User: How does this antibody Fv sit on its target, a bacterial cytochrome c?

Target: MDRGVIIYEDFCMNCHLVDGEGVENVIPPLALSDFLMKNREESLKVVKFGQSGKIVVNGKTYNGTMTAMGLTGQEIADVMNYITNSFGNSNAIKFTEQEVLKIEK

Starting design: VH: EVQLVESGAEVKKPGSSVKVSCKASGYTFTSYLIHWVRQAPGQGLEWMGGIYPKKDRTYYAQKFQGRVTITADESTSTAYMELSSLRSEDTAVYYCARLKLGYNNELDVWGQGTTVTVSS VL: QSALTQPASVSGSLGQSVTISCTGTSSDRRGLQFLSWYQQHPGKAPNLMIYETNRPSGVSNRFSGSKSGNTASLTISGLQAEDEADYYCSSVGSGFSIVFGGGTKLTVL

Predicted structure:
Amino acid sequence: MDRGVIIYEDFCMNCHLVDGEGVENVIPPLALSDFLMKNREESLKVVKFGQSGKIVVNGKTYNGTMTAMGLTGQEIADVMNYITNSFGNSNAIKFTEQEVLKIEK
Amino acid sequence: EVQLVESGAEVKKPGSSVKVSCKASGYTFTSYLIHWVRQAPGQGLEWMGGIYPKKDRTYYAQKFQGRVTITADESTSTAYMELSSLRSEDTAVYYCARLKLGYNNELDVWGQGTTVTVSS
Amino acid sequence: QSALTQPASVSGSLGQSVTISCTGTSSDRRGLQFLSWYQQHPGKAPNLMIYETNRPSGVSNRFSGSKSGNTASLTISGLQAEDEADYYCSSVGSGFSIVFGGGTKLTVL
Repeated sequence: MDRGVIIYEDFCMNCHLVDGEGVENVIPPLALSDFLMKNREESLKVVKFGQSGKIVVNGKTYNGTMTAMGLTGQEIADVMNYITNSFGNSNAIKFTEQEVLKIEK
Repeated sequence: EVQLVESGAEVKKPGSSVKVSCKASGYTFTSYLIHWVRQAPGQGLEWMGGIYPKKDRTYYAQKFQGRVTITADESTSTAYMELSSLRSEDTAVYYCARLKLGYNNELDVWGQGTTVTVSS
Repeated sequence: QSALTQPASVSGSLGQSVTISCTGTSSDRRGLQFLSWYQQHPGKAPNLMIYETNRPSGVSNRFSGSKSGNTASLTISGLQAEDEADYYCSSVGSGFSIVFGGGTKLTVL
């Protein structure tokens, strides 16, 4: 939580903004994001390896590039726990470092 | 046309305050951050702080924490920077600049600059 | 990024190419996030020339940018007299903070 907030501010907030709202038609929202909350493994892949190409979030298509941030497995778990429990999101199943380390491209 | 228009030049005495305005037009004011950057004569660019008007959140360079106040008025699409306890070394050109959000975050539009001269 | 280092000056002859470097601290794990380049003529506001490795509309294709690891470069080819200016690199840090390099004075010989 506190660790996740620090990671978010350092690596994510410049694009996804203070409330995870993203930028319309450019940066997908994290707030109330169907992609984030319904696609646990794919969301981890996005953070761990980056994302390019088309994705659909809340019925809208985004086609930008998010570079991998070079975060450790624990840092990815921490920030995922933060964003999936912030911005109106609620997630009862915590992310762990072990889960992140198992994610492959 | 996207524009940032700053208020006019100021001459101030040491110990006083200055408030510079930056009026935005041609875009959705709340969708971009406004940053303040100053440049003393013969010197480089120095970031002072910025504001995200949508959330009324401010960010300050540590050097200016406690002396600078940045505000925005959404209804007039105007940002303000107030610097207090002025000293002669605060003599500079003060720019506002828009930070383009997204994966291309950059200062894409600049005001013309406001010269502030601090002299006794 | 906590600091960006640029050479104080560079020079080049008309028609040649020049490269201006910008180096961040190696300990900053955020790297050169949203690295951009600005040109500033005397008495004028800075002007965005390059963001990451892309050129904004209206900027001459003689300007190009590259970024590798902790170093970015601005290359100006076909050097012209009006390219004589100060050049600043900039990176976005934590919490929407902005870091500028110290600036590089380009002299066209």

Expert: Structures and outcomes here are computed rather than measured, with each change's effect inferred from a predicted interface. Numbering runs sequentially along each chain.

Heavy-chain Y52 and L101 rest against target L17, heavy-chain Y103 meets I27, and heavy-chain K55 pairs with D19. Light-chain R29 and R30 form salt bridges with target E75 and D10, while light-chain F96 covers M13, N14 and L17.

User: If heavy-chain G102F and N105S and light-chain R30Y are made, does binding suffer?

Expert: Yes, predicted binding suffers. Heavy-chain G102 lies near target C15, V23, V26 and I27, where a ring may not fit, but the variant has no reliable pose to confirm that.

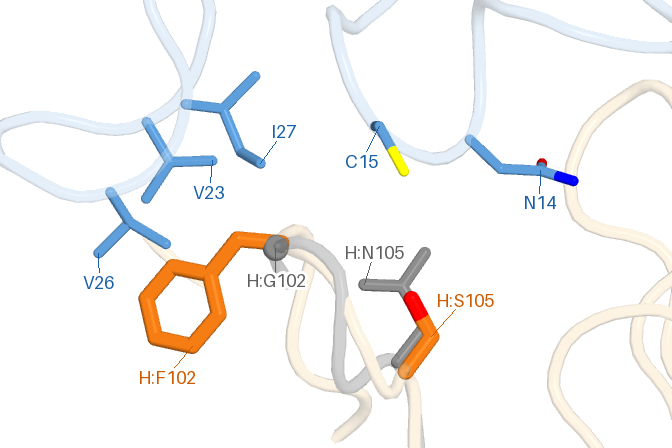
Heavy-chain G102F and N105S overlaid on the earlier pose, with old side chains gray, new ones orange, and target N14, C15, V23, V26 and I27 blue. These views use one predicted model apiece and draw its polar contacts as dashes; the text goes by what most predictions agree on, which may be fewer bonds.

User: Is binding gained or reduced with heavy-chain K55P and N105S plus light-chain F96L?

Expert: Reduced, in the prediction. Proline cannot keep lysine's salt bridge to target D19, and leucine offers less surface than phenylalanine, though uncertain docking leaves the cause open.

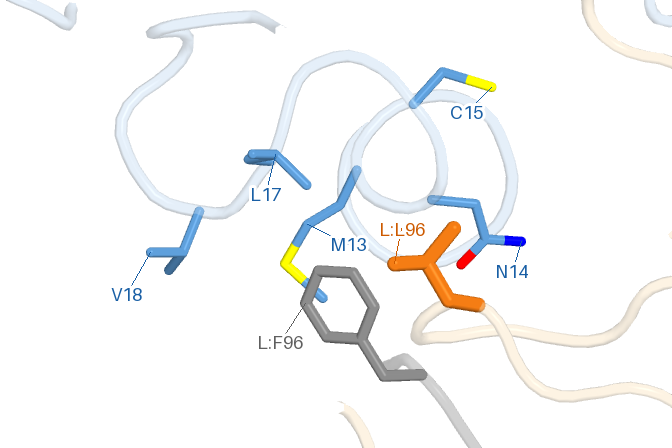
Light-chain F96L beside target M13, N14 and L17.

User: True or false: light-chain Q33N and L35I cost some binding.

Expert: True, a loss is predicted. Light-chain Q33 only grazes target F11, N14 and M69, and light-chain L35 has no stable contact. With no dependable new pose, the contacts don't explain it.

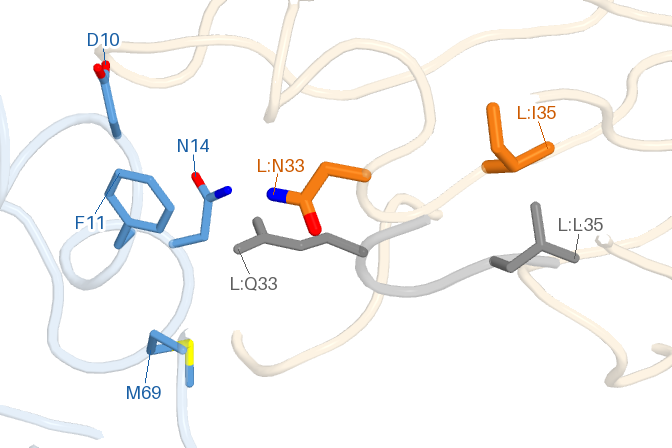
Light-chain Q33N and L35I with target F11, N14 and M69.

User: With heavy-chain Y103L and N105Q, how does the binder fare?

Expert: Likely better than the start, and this becomes the current lead. Leucine still meets target I27, and glutamine keeps the hydrogen bond to N14's backbone, while light-chain F96 loses its own bond to N14. The longer amide may reach more comfortably, but neither change is isolated.

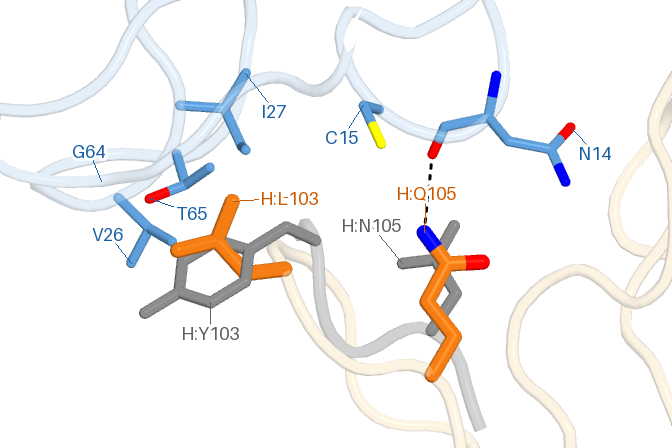
Heavy-chain Y103L and N105Q near target N14 and I27.

User: Is heavy-chain G102I enhancing, neutral or detrimental for affinity?

Expert: Strongly detrimental, as modelled. Glycine skims target C15, V23, V26 and I27, whereas the isoleucine variant cannot be placed reliably. This lone change suggests there is little room for a bulky side chain.

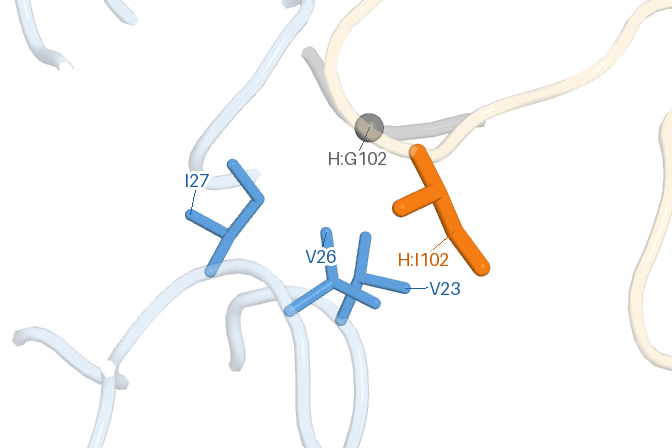
Heavy-chain G102I overlaid on the earlier pose, by target V23, V26 and I27.

User: Rate heavy-chain L33F and L103Y with light-chain V92I: helps, hurts or neutral?

Expert: Helps, by prediction, and all three enter the current lead. The restored tyrosine spreads over target V26, I27, G64 and T65, where leucine reaches only I27. That broader packing may contribute, though credit cannot be separated. Heavy-chain F33 makes no lasting contact, and light-chain I92 just brushes target N14.

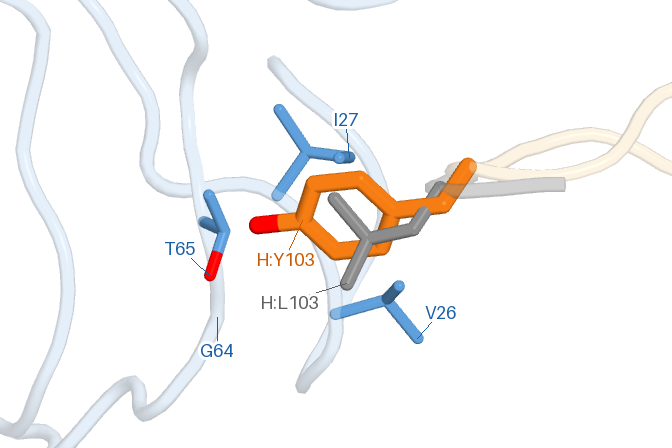
Heavy-chain L103Y against target V26, I27, G64 and T65.

User: If light-chain I92T is made, does binding suffer?

Expert: No, it is expected to hold steady, and the current lead stays. Either side chain only brushes target N14. Light-chain R30 loses its salt bridge to target D10 without evident cost.

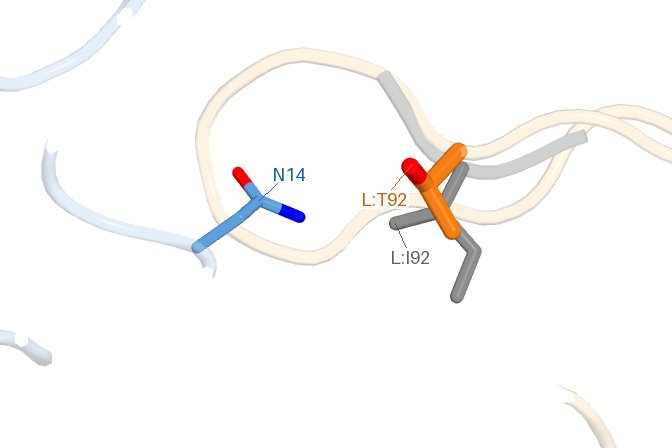
Light-chain I92T near target N14.

User: Is binding gained or reduced with heavy-chain Y52I and R57W?

Expert: Reduced, as computed. Isoleucine loses tyrosine's contact with target L17. Tryptophan keeps arginine's contact with target V18 but not its salt bridge to D19, and heavy-chain K55 switches from D19 to E21. Lost packing and lost charge pairing could both matter.

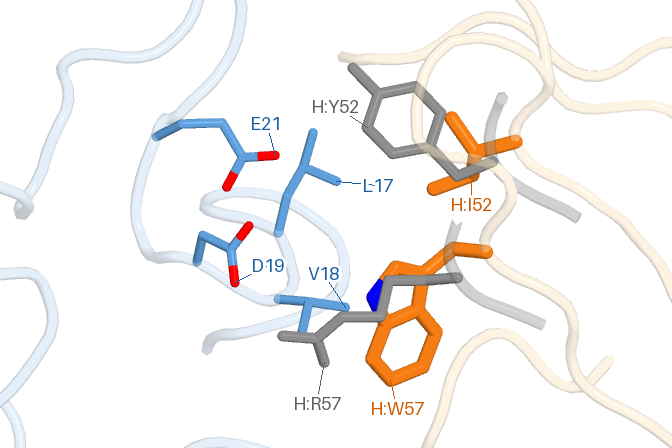
Heavy-chain Y52I and R57W with target L17, V18, D19 and E21.

User: True or false: heavy-chain R57F costs some binding.

Expert: False; predicted binding is retained, though the change isn't carried forward. Phenylalanine still lies against target V18 while giving up the D19 salt bridge, so that bridge appears dispensable from this position.

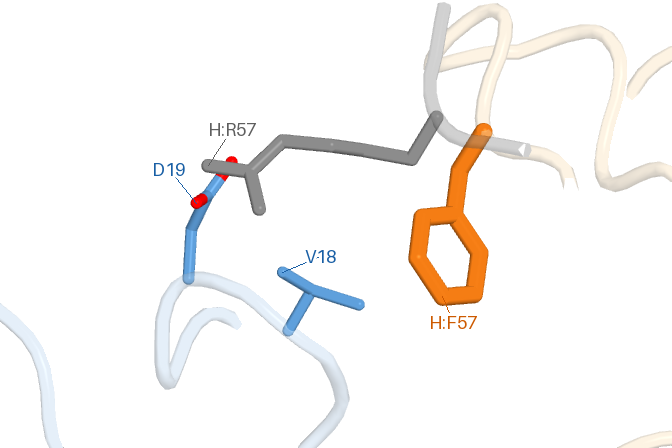
Heavy-chain R57F beside target V18 and D19.

User: How does a variant with heavy-chain G102Y and light-chain R29Y and S94N fare?

Expert: Likely far worse than the current lead, with no trustworthy pose. Bulk again replaces the glycine, and the arginine that engages target F11, G70 and E75 goes, as does the serine bonded to D10. Any of these could contribute.

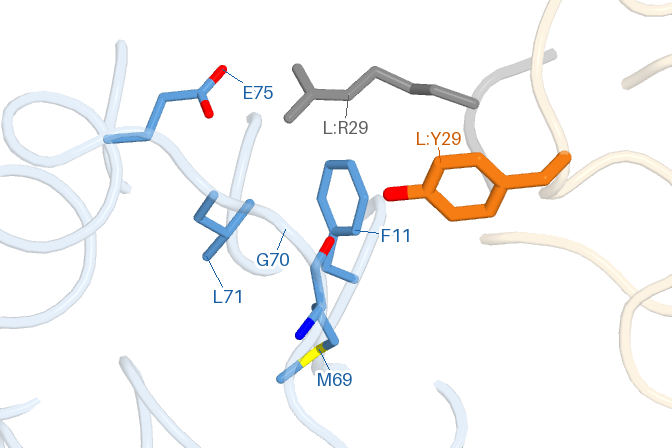
Light-chain R29Y overlaid on the earlier pose, near target F11, G70 and E75.

User: Classify heavy-chain R57Y with Q105N: enhancing, neutral or detrimental?

Expert: Severely detrimental in the prediction, and the placement is uncertain. Since phenylalanine is tolerated at heavy-chain 57, shortening the glutamine that bonds to target N14 is a suspect. Yet asparagine makes that bond in the starting design, so the explanation is incomplete.

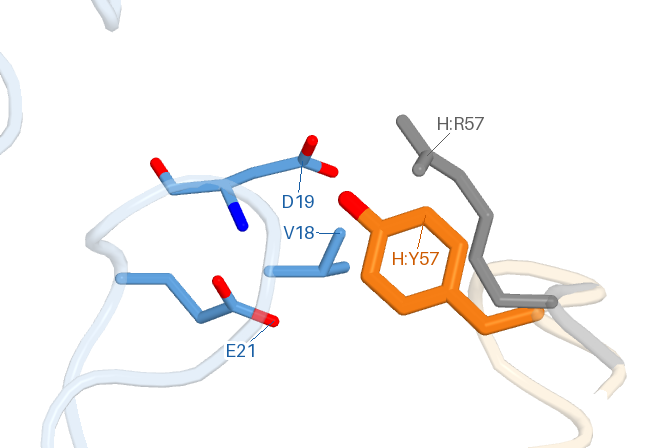
Heavy-chain R57Y overlaid on the earlier pose, near target V18, D19 and E21.

User: Do light-chain F34T and F96Y help, hurt or come out neutral?

Expert: Neutral, as modelled, so the current lead stands. Threonine drops the contact with target N14, while tyrosine adds hydrogen bonds to the M13 and V18 backbones. Heavy-chain Q105 and light-chain R30 lose their links to target N14 and D10, so gains and losses may cancel.

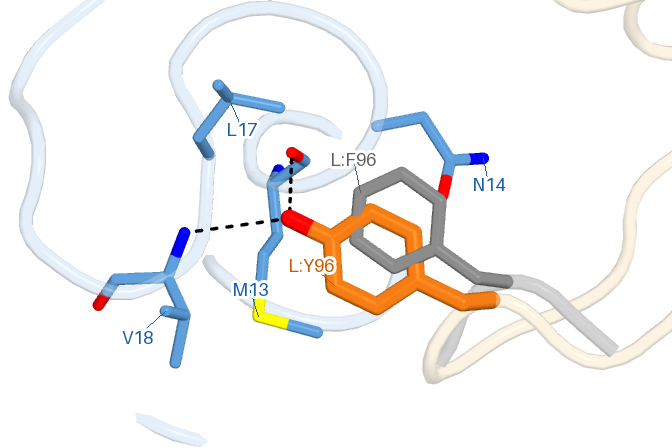
Light-chain F96Y with target M13, N14, L17 and V18.

User: Would binding suffer with heavy-chain E106P?

Expert: No, predicted binding improves, making this the current lead. Neither residue holds a target contact, but heavy-chain L101 now reaches target V23 and light-chain F34 reaches C15. Proline may steady the loop, or removing a negative charge may suit this acidic site.

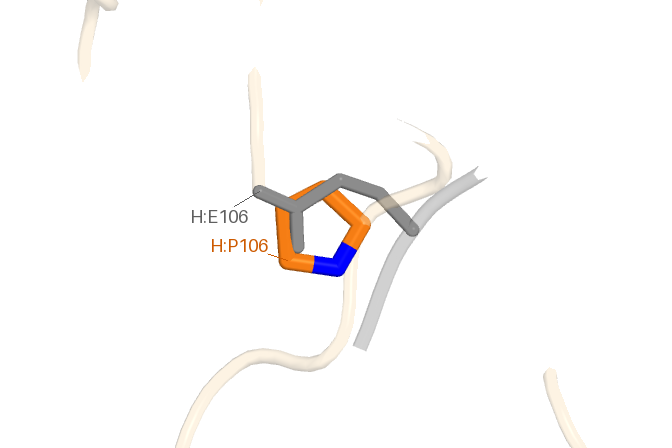
Heavy-chain E106P, with no target residue close enough to draw.

User: Is binding gained or reduced with light-chain R29K, G93R and S94L?

Expert: Reduced, the prediction says. Lysine keeps none of arginine's hold on target F11, G70 and E75, suggesting that charge alone is insufficient. Leucine touches target D10 without serine's hydrogen bond, and the new arginine, like glycine, hardly meets N14.

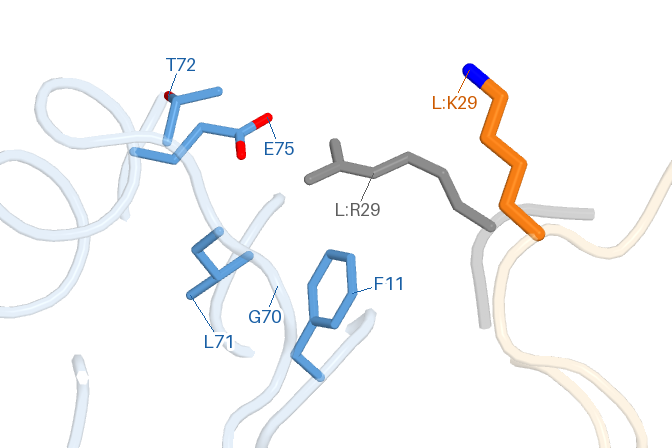
Light-chain R29K near target F11, G70 and E75.

User: True or false: heavy-chain K55Y costs some binding.

Expert: True, and the predicted loss is large. Tyrosine stays against target E21 but forfeits the D19 salt bridge, and heavy-chain Y52 slips off L17. A positive charge seems important beside this acidic loop.

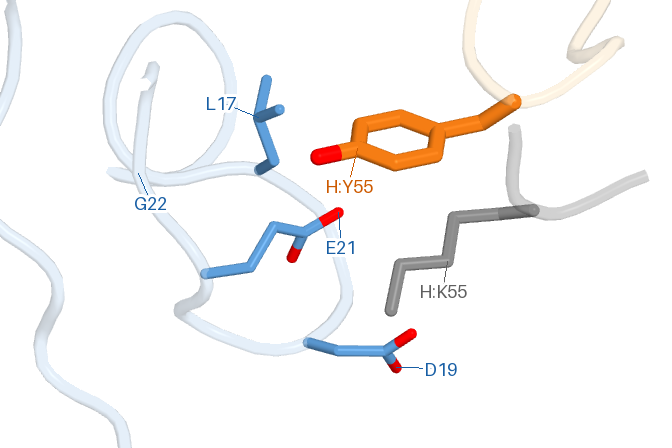
Heavy-chain K55Y beside target L17, D19 and E21.

User: How does the binder fare carrying heavy-chain Y59E and Q105R and light-chain S94R?

Expert: Likely far worse than the current lead. The heavy-chain arginine adds contacts with target C15, and the light-chain one trades a hydrogen bond for a salt bridge to D10. Glutamate loses a faint touch on target V18, and light-chain R29 leaves F11. These contacts don't explain so large a drop.

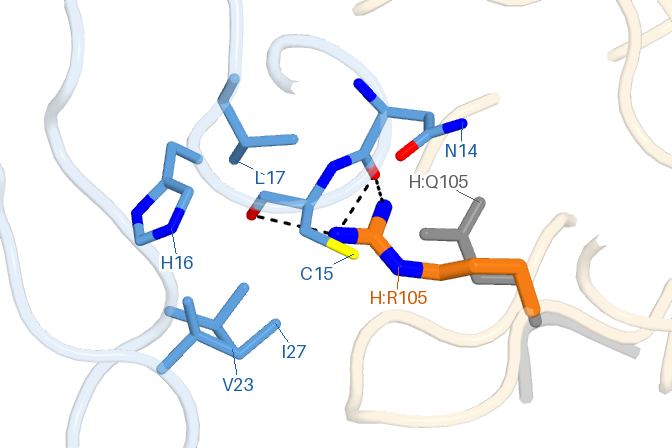
Heavy-chain Q105R near target N14 and C15.

User: Classify heavy-chain L101G with light-chain G95R and F96Y: enhancing, neutral or detrimental?

Expert: Highly detrimental, as computed, with no convincing pose. Glycine removes the side chain covering target L17 and V23, and arginine may crowd M13. The tyrosine also appears in a neutral variant, making it a weaker suspect.

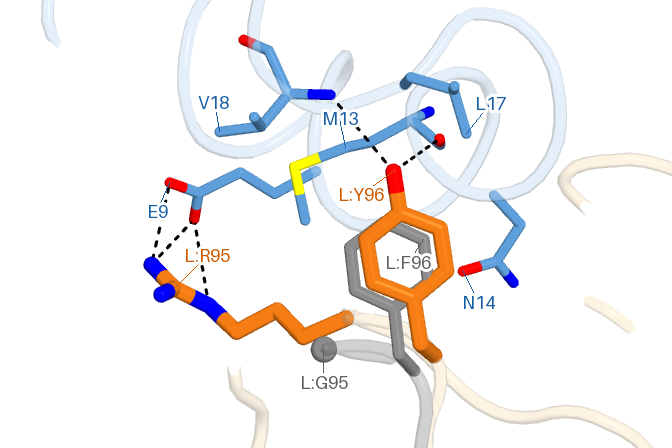
Light-chain G95R and F96Y with target M13, N14 and L17.

User: Which design comes out best overall?

Expert: The one carrying heavy-chain L33F, N105Q and E106P with light-chain V92I. It is predicted to bind far better than the start, with a confidently modelled interface.

Final design: VH: EVQLVESGAEVKKPGSSVKVSCKASGYTFTSYFIHWVRQAPGQGLEWMGGIYPKKDRTYYAQKFQGRVTITADESTSTAYMELSSLRSEDTAVYYCARLKLGYNQPLDVWGQGTTVTVSS VL: QSALTQPASVSGSLGQSVTISCTGTSSDRRGLQFLSWYQQHPGKAPNLMIYETNRPSGVSNRFSGSKSGNTASLTISGLQAEDEADYYCSSIGSGFSIVFGGGTKLTVL

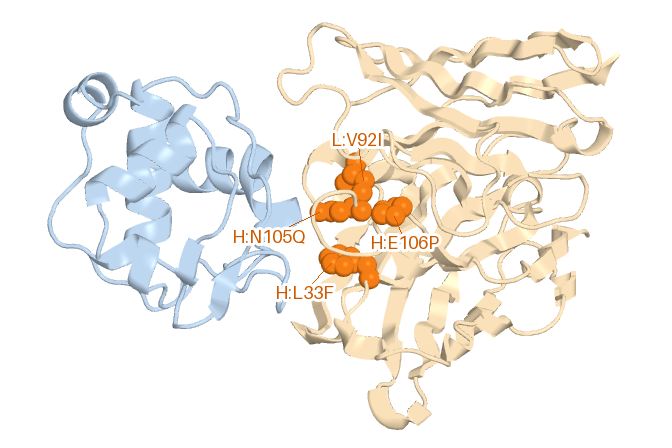
The final complex, with the target pale blue, the binder pale orange and side chains differing from the start as orange spheres.

User: What does this target want from a binder?

Expert: The predictions favor hydrophobic cover for target L17, V23, V26 and I27, supplied by heavy-chain Y52, L101 and Y103, and an aromatic ring at light-chain 96 over target M13. They favor heavy-chain K55 opposite target D19 and light-chain R29 opposite E75, along with neutral hydrogen bonders: heavy-chain Q105 for target N14 and light-chain S94 for D10. Proline suits heavy-chain 106, away from direct contact. The salt bridges from heavy-chain R57 and light-chain R30 look more negotiable.

They argue against bulk at heavy-chain 102 and losing the charge at heavy-chain 55. Less certainly, because those changes come in groups, they also disfavor replacing light-chain R29, trimming heavy-chain Y52 or L101, and adding arginines around target D10 to C15.